User: What surface does this antibody Fv cover on its target, large ribosomal subunit protein uL24 from Planctomycetota?

Target: MLIKVNDIVVMLSGSDKGQKGRVIKVDRTENKVVVENLNKIFKHVKRSQRNPQGGRLSKEAPVDVSKVALVCPQTGKPTRIGVRFLPDGTKERYSKKSGATISVIAPARASHAQKS

Starting design: VH: EVQLLESGGGLVQPGGSLRLSCAASGFILGSRTMSWVRQAPGKGLEWVSSIIPGEGKTYYADSVKGRFTISRDNSKNTLYLQMNSLRAEDTAVYYCARLSHYLSNSPPYMNVWGQGTTVTVSS VL: QAVLTQPASLSASPGASASLTCTLRSGIDIRYIPVYWYQQKPGSPPQYLLRYLFESNKQQGSGVPSRFSGSKDASANAGILLISGLQSEDEADYYCMIPHDGSSVFGGGTKLTVL

Backbone model:
């Protein structure tokens, strides 16, 4: 899974289809993500020391990564994610749609650098 | 240290051509997105063109599409802007800028700027 | 209609705060678009100040004082550059920038005067 916390994604299906949100949690074991303010469920919570107000609480439920796409930082549209080494040896995630950098995975190392 | 040095500006007649150069030092140019940004006298900044690392996809402002070509020569570590069919409104200081790398899942910003080279398009 | 709108000028006293706005045109939602800020002093190229997307995704430029900060006003569809404790060296032109449709778009700039 190439999606990371703080990525901006768009929902591809469900009641929130077409809406964008920030990834706040990634579960790599279950291949699920939690997207801020999207895929909300409501839980009825009784009063307790942890929740003295009680009542009906809303929170984001996990969704399968297949139901989201990364929003390309350059185009603002959905994109697939690639991984590449740059000539200076930097390893990065990039937008396959635009070629733009999404984030650096590993800093430049001489062992990965190419002659310029 | 990281430096960008533009050259190739000058006075040219409408319809003419110029090639701007931006010599880079202190980093591998082909590993960064590079941009040209211009500023007309007394006016604000206008993005002109960018070239992406790796395969070298290029992007242009609508105002220059079809007339300007961004390119790079990795063996000389130099960025170019070929400007054809120049118009009076192309008169500006042209800056070369390098976009950052960062580790925090966000698009890069222009973190290194050259001093600029002046292009004047006048009869 | 311009993609980004900035007031042409703003004045504030030394020691006070200045709030510089960068408004996206109707139809472009600022909540998930990073807003970049640049400072330019006369005769010099622009210099990067900071970027703001949301509180857990923001970045201060190298050597930029903490009195410079970014935020957003979602109801106004605007990015905000706040400069607190204004100093005379803060007198400059300030530009916002966003990625838009495969390009980079700058605002028209705000001339900040410190009186």
């Amino acid at each position: 899974m190439l999606i990371k916390v703080n990525d901006i994604v768009v929902m591809l299906s469900g009641s929130d289809k077409g809406q964008k949100g920030r990834v706040i949690k990634v579960d790599r074991t279950e291949n699920k993500v939690v997207v801020e303010n999207l895929n909300k469920i409501f839980k009825h919570v009784k009063r307790s020391q942890r929740n003295p107000q009680g009542g009906r609480l809303s929170k984001e439920a996990p969704v399968d990564v297949s139901k989201v796409a990364l929003v390309c930082p350059q185009t603002g549209k959905p994109t697939r994610i690639g991984v590449r080494f740059l000539p200076d040896g930097t390893k990065e995630r990039y937008s396959k749609k635009s070629g733009a950098t999404i984030s650096v995975i590993a800093p430049a190392r001489a062992s990965h650098a190419q002659k310029s | 240290e990281v430096q960008l040095l533009e050259s190739g500006g000058g006075l040219v007649q409408p319809g003419g051509s110029l090639r701007l150069s931006c010599a880079a030092s202190g980093f591998i140019l082909g590993s960064r997105t590079m941009s040209w940004v211009r500023q007309a006298p007394g006016k604000g900044l206008e993005w002109v063109s960018s070239i992406i690392p790796g395969e070298g996809k290029t992007y242009y402002a609508d105002s220059v599409k079809g007339r300007f070509t961004i390119s790079r020569d990795n063996s000389k570590n130099t960025l170019y802007l070929q400007m054809n069919s120049l118009r009076a409104e192309d008169t500006a200081v042209y800056y070369c800028a390098r976009l950052s790398h960062y580790l925090s899942n966000s698009p890069p910003y222009m973190n290194v700027w050259g001093q600029g080279t002046t292009v004047t398009v006048s009869s | 209609q311009a993609v980004l709108t900035q007031p042409a000028s703003l004045s504030a006293s030394p020691g006070a705060s200045a709030s510089l706005t960068c408004t996206l045109r109707s139809g472009i939602d600022i909540r998930y678009i990073p807003v970049y800020w640049y400072q330019q002093k006369p005769g010099s190229p622009p210099q990067y100040l900071l970027r703001y997307l949301f509180e857990s995704n923001k970045q201060q430029g190298s050597g930029v004082p903490s009195r410079f900060s970014g935020s957003k006003d979602a109801s106004a569809n605007a990015g905000i550059l706040l400069i607190s404790g204004l100093q005379s060296e803060d007198e400059a032109d300030y530009y916002c920038m966003i990625p838009h449709d495969g390009s980079s778009v700058f605002g028209g700039g705000t001339k900040l005067t410190v009186l």

Expert: It covers a patch of strands and loops. With each chain numbered sequentially, the light chain lies over the target's strand residues N6, I8 and K20 to R22 and reaches loop residue Q74. The heavy chain meets the target's loops at P73, P87, D88 and K97 to G99, along with strand residues T90 and V104. All structures and outcomes here are computed, not measured.

User: Does heavy-chain G54D/L103V with light-chain Y32N make the binder stick better?

Expert: No, predicted binding is worse. Light-chain Y32 in CDR-L1 rests against target I8, K20 and G21, while heavy-chain G54 and L103 only graze the target. Losing the aromatic ring is a plausible cause, but the variant has no reliable pose and the swaps cannot be separated. The starting design remains the baseline.

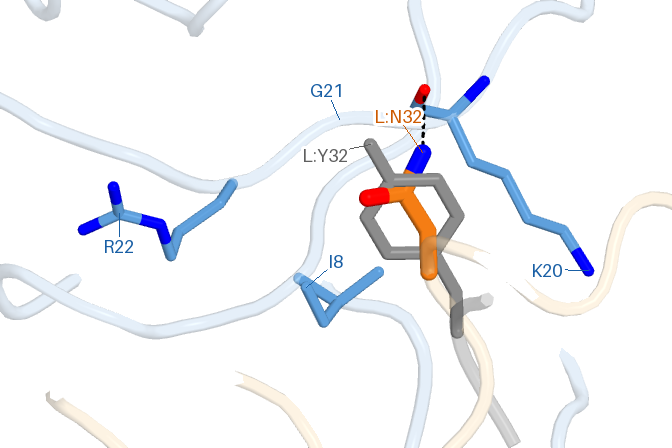
Light-chain Y32N, with the old side chain in gray, the new one in orange, and target I8, K20, G21 and R22 in blue. Throughout, dashed lines are the polar contacts of just the one model drawn; only those that persist from model to model count as bonds in the text.

User: What happens to binding with heavy-chain S31M/N105Y and light-chain D101H?

Expert: It is predicted to get far weaker. Heavy-chain S31 in CDR-H1 hydrogen-bonds to the backbone of target D88, which a methionine side chain cannot do. The other swaps put rings where contact is light and space may be limited. Any of these could contribute, and the new contacts are uncertain.

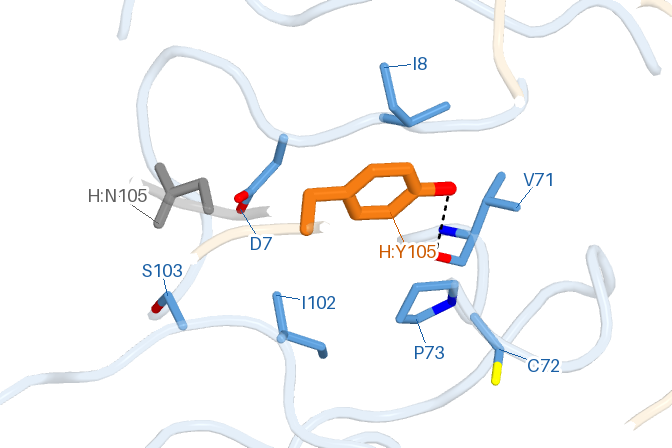
Heavy-chain N105Y near target D7, I8, P73, I102 and S103.

User: Tell me plainly whether heavy-chain I28F helps or harms.

Expert: It harms predicted binding. This CDR-H1 isoleucine sits against target P87 and D88. Phenylalanine is also hydrophobic, so its larger, flatter shape may fit that loop poorly, though no dependable structure confirms this.

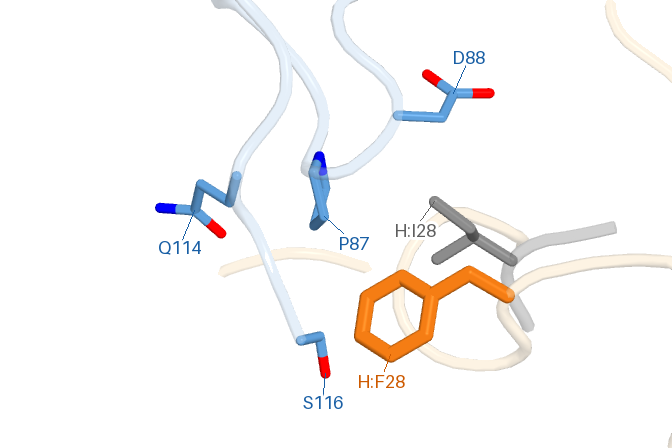
Heavy-chain I28F with target P87, D88, Q114 and S116.

User: Does light-chain S56H compromise recognition of the target?

Expert: No, modelled recognition is essentially unaffected. The CDR-L2 serine hydrogen-bonds to target N6, whereas histidine only brushes N6 and R22. That bond appears dispensable, but the swap brings no advantage and is not kept.

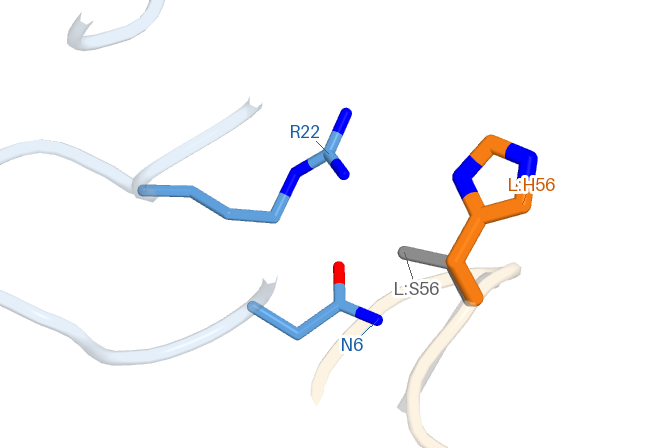
Light-chain S56H beside target N6 and R22.

User: Will heavy-chain K57Y let the binder engage more strongly?

Expert: No, it is expected to bind about as strongly. The CDR-H2 lysine hydrogen-bonds to the backbone of target K97. Tyrosine bonds to the backbone of target K96 instead and leans on S98 and G99, while heavy-chain I52 gains contact with target A100. It looks like an even trade, and the baseline stays.

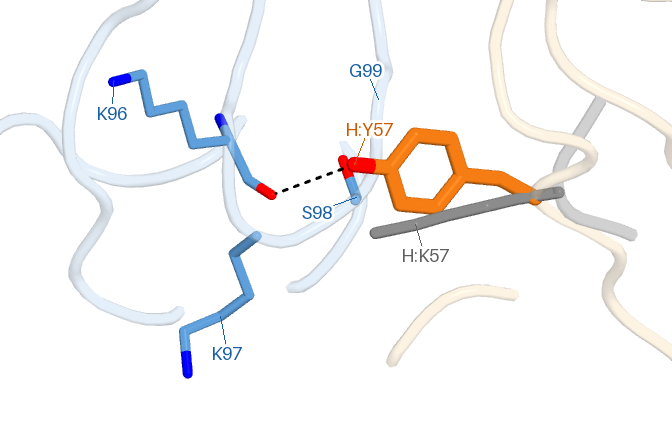
Heavy-chain K57Y along target K96, K97, S98 and G99.

User: Does light-chain L53F give a better grip?

Expert: No, computed binding stays roughly where it is. This CDR-L2 leucine has no lasting target contact, while phenylalanine reaches target I8. Heavy-chain N105 also meets target N6, and light-chain Y32 bonds to the backbone of target K20. The contacts do not explain why nothing is gained, and leucine is retained.

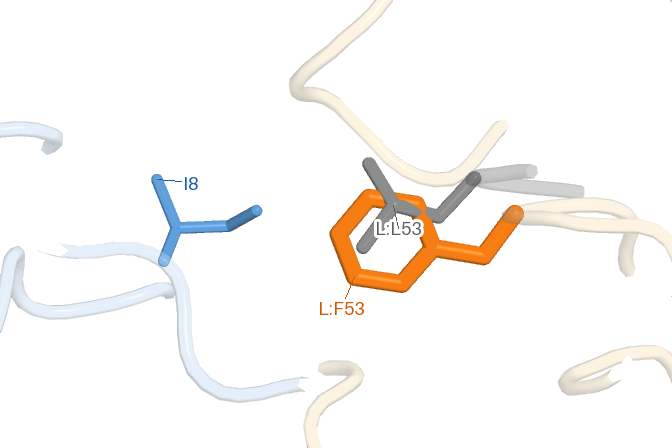
Light-chain L53F next to target I8.

User: What happens if we go with heavy-chain K57F and light-chain Y32R/S103Y?

Expert: Predicted binding gets much weaker, with no trustworthy pose. Arginine replaces the ring lying on target I8, K20 and G21, and may be repelled by target K20 and R22. The phenylalanine side chain cannot bond to the backbone of target K97, and tyrosine adds bulk where light-chain S103 skims target Q74. Each swap's share is unknown.

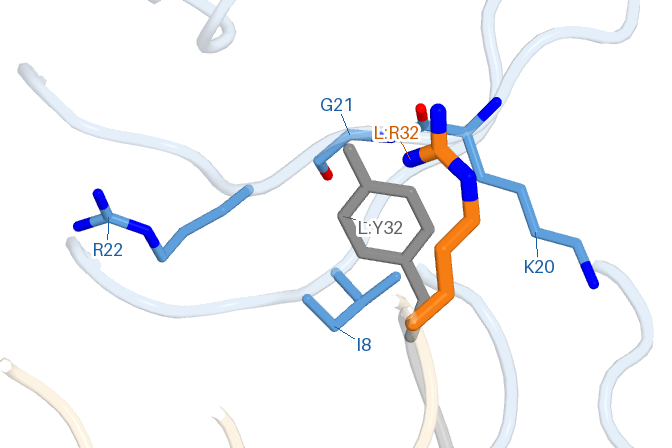
Light-chain Y32R laid onto the earlier design's pose, with target I8, K20, G21 and R22.

User: Does light-chain F54S help or harm?

Expert: It harms, by prediction. This CDR-L2 phenylalanine lies against target I8 and R22. The variant cannot be placed reliably, but a small, polar serine probably cannot cover the nonpolar surface that the ring does.

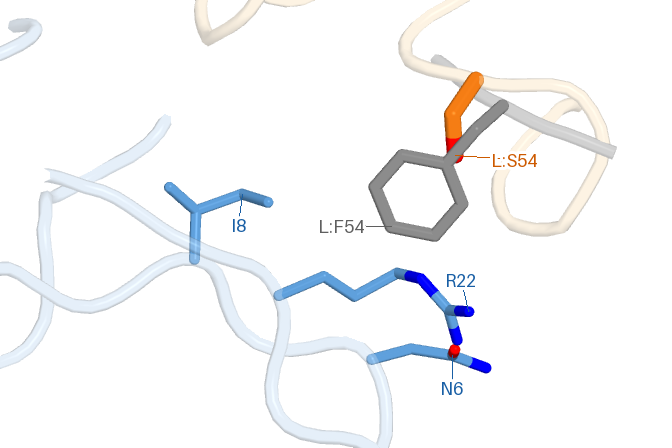
Light-chain F54S with target N6, I8 and R22.

User: Does heavy-chain I28L/S31P/Y102R compromise recognition?

Expert: Yes, predicted recognition is compromised. Heavy-chain I28 and S31 hold the target's P87–D88 loop. Leucine changes the branching there, and proline removes a hydroxyl and constrains the backbone. Arginine adds charge where heavy-chain Y102 grazes target I102 to V104. With no settled pose, these are only candidate causes.

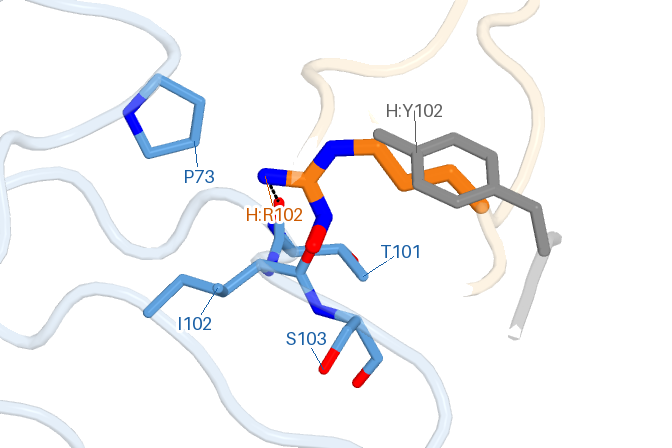
Heavy-chain Y102R near target P73, T101, I102 and S103.

User: Will light-chain F54H let it engage more strongly?

Expert: No, it is expected to engage less strongly. Histidine's contacts are unresolved, but it is smaller and more polar than phenylalanine. Together with the serine result, this suggests that target I8 and R22 favor a broad hydrophobic face, and that not just any ring will do.

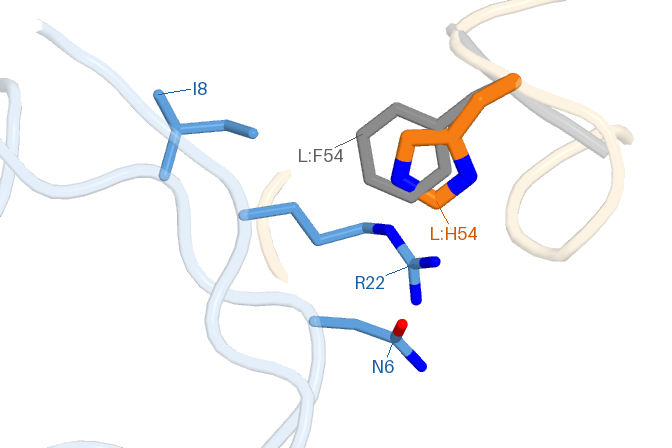
Light-chain F54H beside target N6, I8 and R22.

User: Does light-chain L53D make it stick better?

Expert: No, predicted binding is about the same. Unlike leucine, aspartate forms a salt bridge with target R22. The light-chain R31 backbone also bonds to that arginine, and heavy-chain I52 meets target A100. However, light-chain Y32 loses target K20 and light-chain F54 loses target I8. Gains and losses may cancel, and the baseline is unchanged.

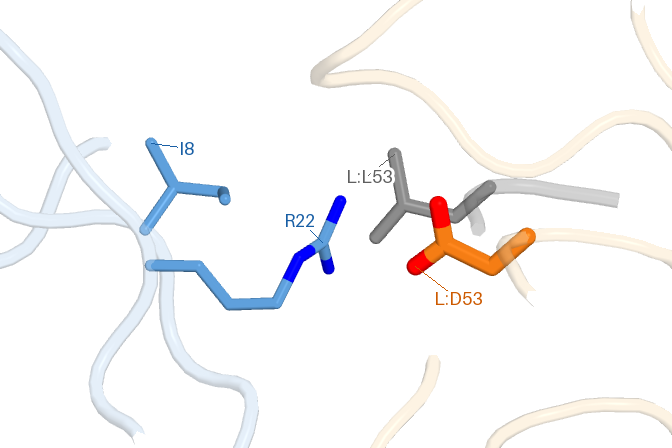
Light-chain L53D with target I8 and R22.

User: What happens to binding with heavy-chain L103Y?

Expert: Nothing much, in the prediction. The CDR-H3 leucine only skims target V104, while tyrosine settles against it. The fuller contact seems to add little, so the swap is not carried forward.

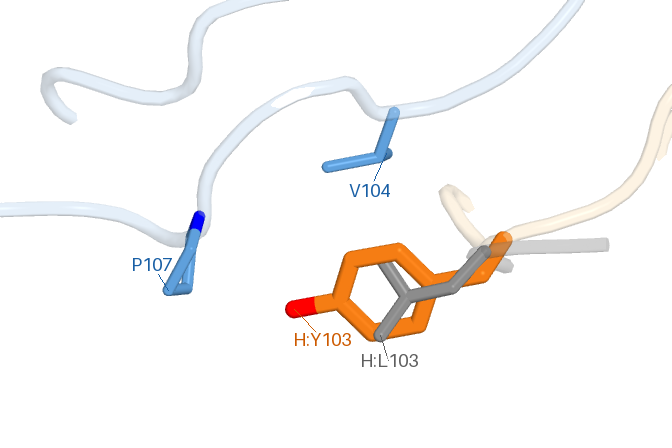
Heavy-chain L103Y near the target's V104 and P107.

User: Tell me plainly whether heavy-chain G30M/S31D with light-chain F54V helps or harms.

Expert: It harms predicted binding greatly. Aspartate brings negative charge to where serine bonds with the acidic target D88, methionine adds bulk near target P87, and valine removes the ring from target I8 and R22. All three could hurt, but no dependable pose emerges to distinguish them.

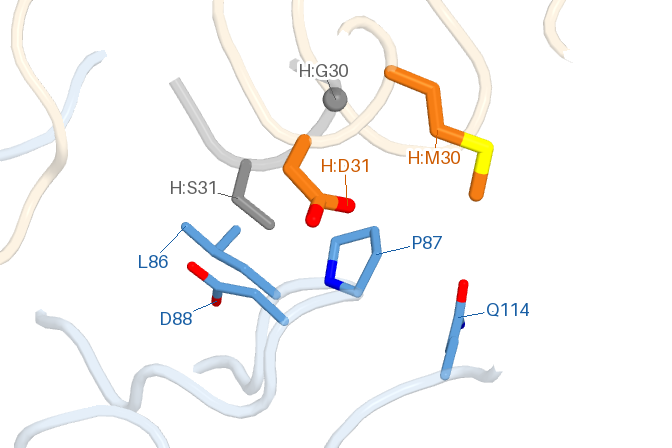
Heavy-chain G30M/S31D with target L86, P87, D88 and Q114.

User: Does light-chain N57D compromise recognition?

Expert: No, predicted recognition improves greatly, and this variant becomes the baseline. The CDR-L2 asparagine makes no consistent contact, whereas aspartate rests against target N6. Heavy-chain P108 also gains contact with target T101. Negative charge may suit this lysine- and arginine-rich target, but these modest contacts do not explain so large a gain.

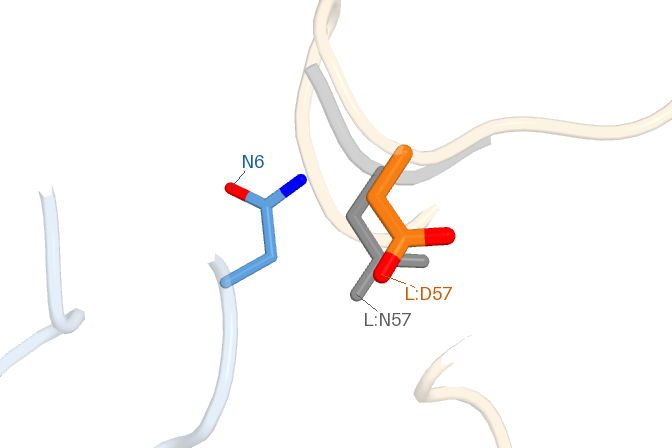
Light-chain N57D beside target N6.

User: Will heavy-chain P53Y/Y59N/Y102V let the binder engage more strongly?

Expert: No, it is modelled to bind less strongly than the new baseline. Heavy-chain P53 touches target L86, and tyrosine extends this to R84 and P87. Valine meets target T101 and S103, where heavy-chain Y102 only brushes target V104. But Y59N gives up the hydrogen bond to the backbone of target S98. Heavy-chain I28 also loses target P87 and D88, and heavy-chain S31 loses its bond to that loop's backbone. The losses apparently outweigh the gains, and the baseline stays.

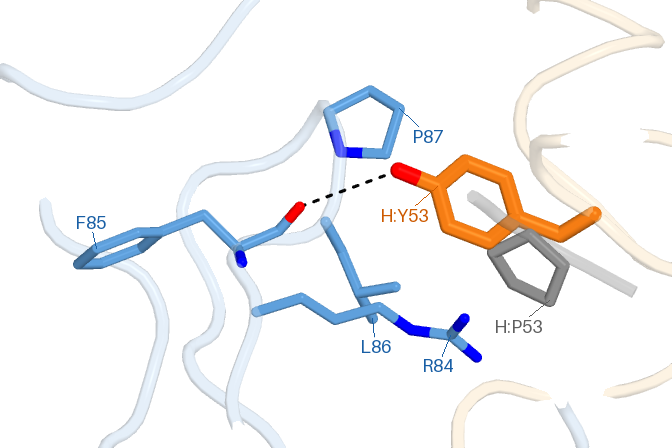
Heavy-chain P53Y with target R84, F85, L86 and P87.

User: Does heavy-chain I52N with light-chain Y32F/D57N make it stick better?

Expert: Yes, predicted binding improves, making this the baseline. Heavy-chain I52 in CDR-H2 simply touches target G99. Asparagine hydrogen-bonds to target Q74 and the S98 backbone while contacting G99 and A100, so its amide may suit these loops better. Light-chain F32 keeps tyrosine's contacts with target I8, K20 and G21, and the restored light-chain N57 only grazes target N6.

The pose also shifts. Heavy-chain S31 gains contact with target L86 and a hydrogen bond to D88, and heavy-chain K57 meets target S98. Heavy-chain H101 and P107 leave target V104 and P73 respectively, and heavy-chain N105 loses a bond to the backbone of target V5. No single swap can take the credit.

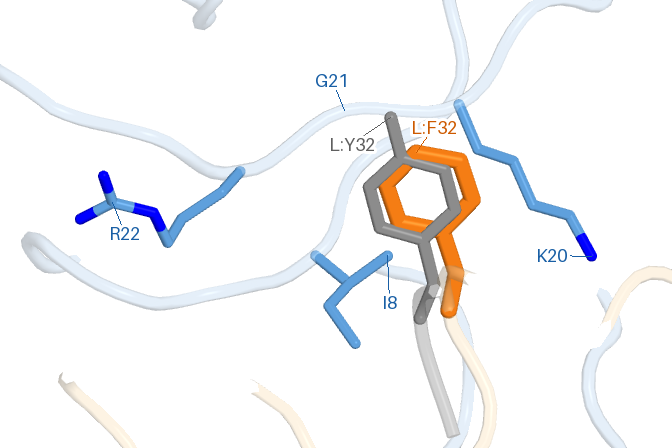
Light-chain Y32F with target I8, K20, G21 and R22.

User: Which design is best overall?

Expert: That last variant, which has a confidently modelled interface and is predicted to bind far better than the start. With light-chain position 57 back to asparagine, it carries only heavy-chain I52N and light-chain Y32F.

Final design: VH: EVQLLESGGGLVQPGGSLRLSCAASGFILGSRTMSWVRQAPGKGLEWVSSINPGEGKTYYADSVKGRFTISRDNSKNTLYLQMNSLRAEDTAVYYCARLSHYLSNSPPYMNVWGQGTTVTVSS VL: QAVLTQPASLSASPGASASLTCTLRSGIDIRFIPVYWYQQKPGSPPQYLLRYLFESNKQQGSGVPSRFSGSKDASANAGILLISGLQSEDEADYYCMIPHDGSSVFGGGTKLTVL

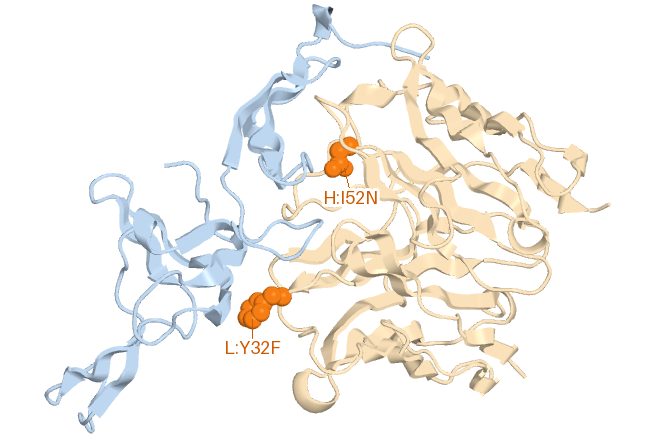
The whole final complex, with the target in pale blue, the binder in pale orange and the side chains that differ from the start as orange spheres.

User: What does this target want from a binder?

Expert: The predictions favor hydrophobic aromatic rings over the target's I8 and K20 to R22: phenylalanine at light-chain 54, and phenylalanine or tyrosine at light-chain 32. On the target's loops, they favor heavy-chain I28 for packing and hydrogen-bonding side chains at heavy-chain S31, N52 and Y59, though the evidence for those three comes from combined swaps. Aspartate at light-chain 57 is strongly favored in the starting design, yet the best design does without it.

They disfavor small or polar replacements for light-chain F54, a ring at heavy-chain 28, and combinations that remove the ring at light-chain 32 or disturb the hold on target P87 and D88. Light-chain 53 and 56 and heavy-chain 57 and 103 tolerate the single swaps tried, but extra contacts there bring no predicted gain.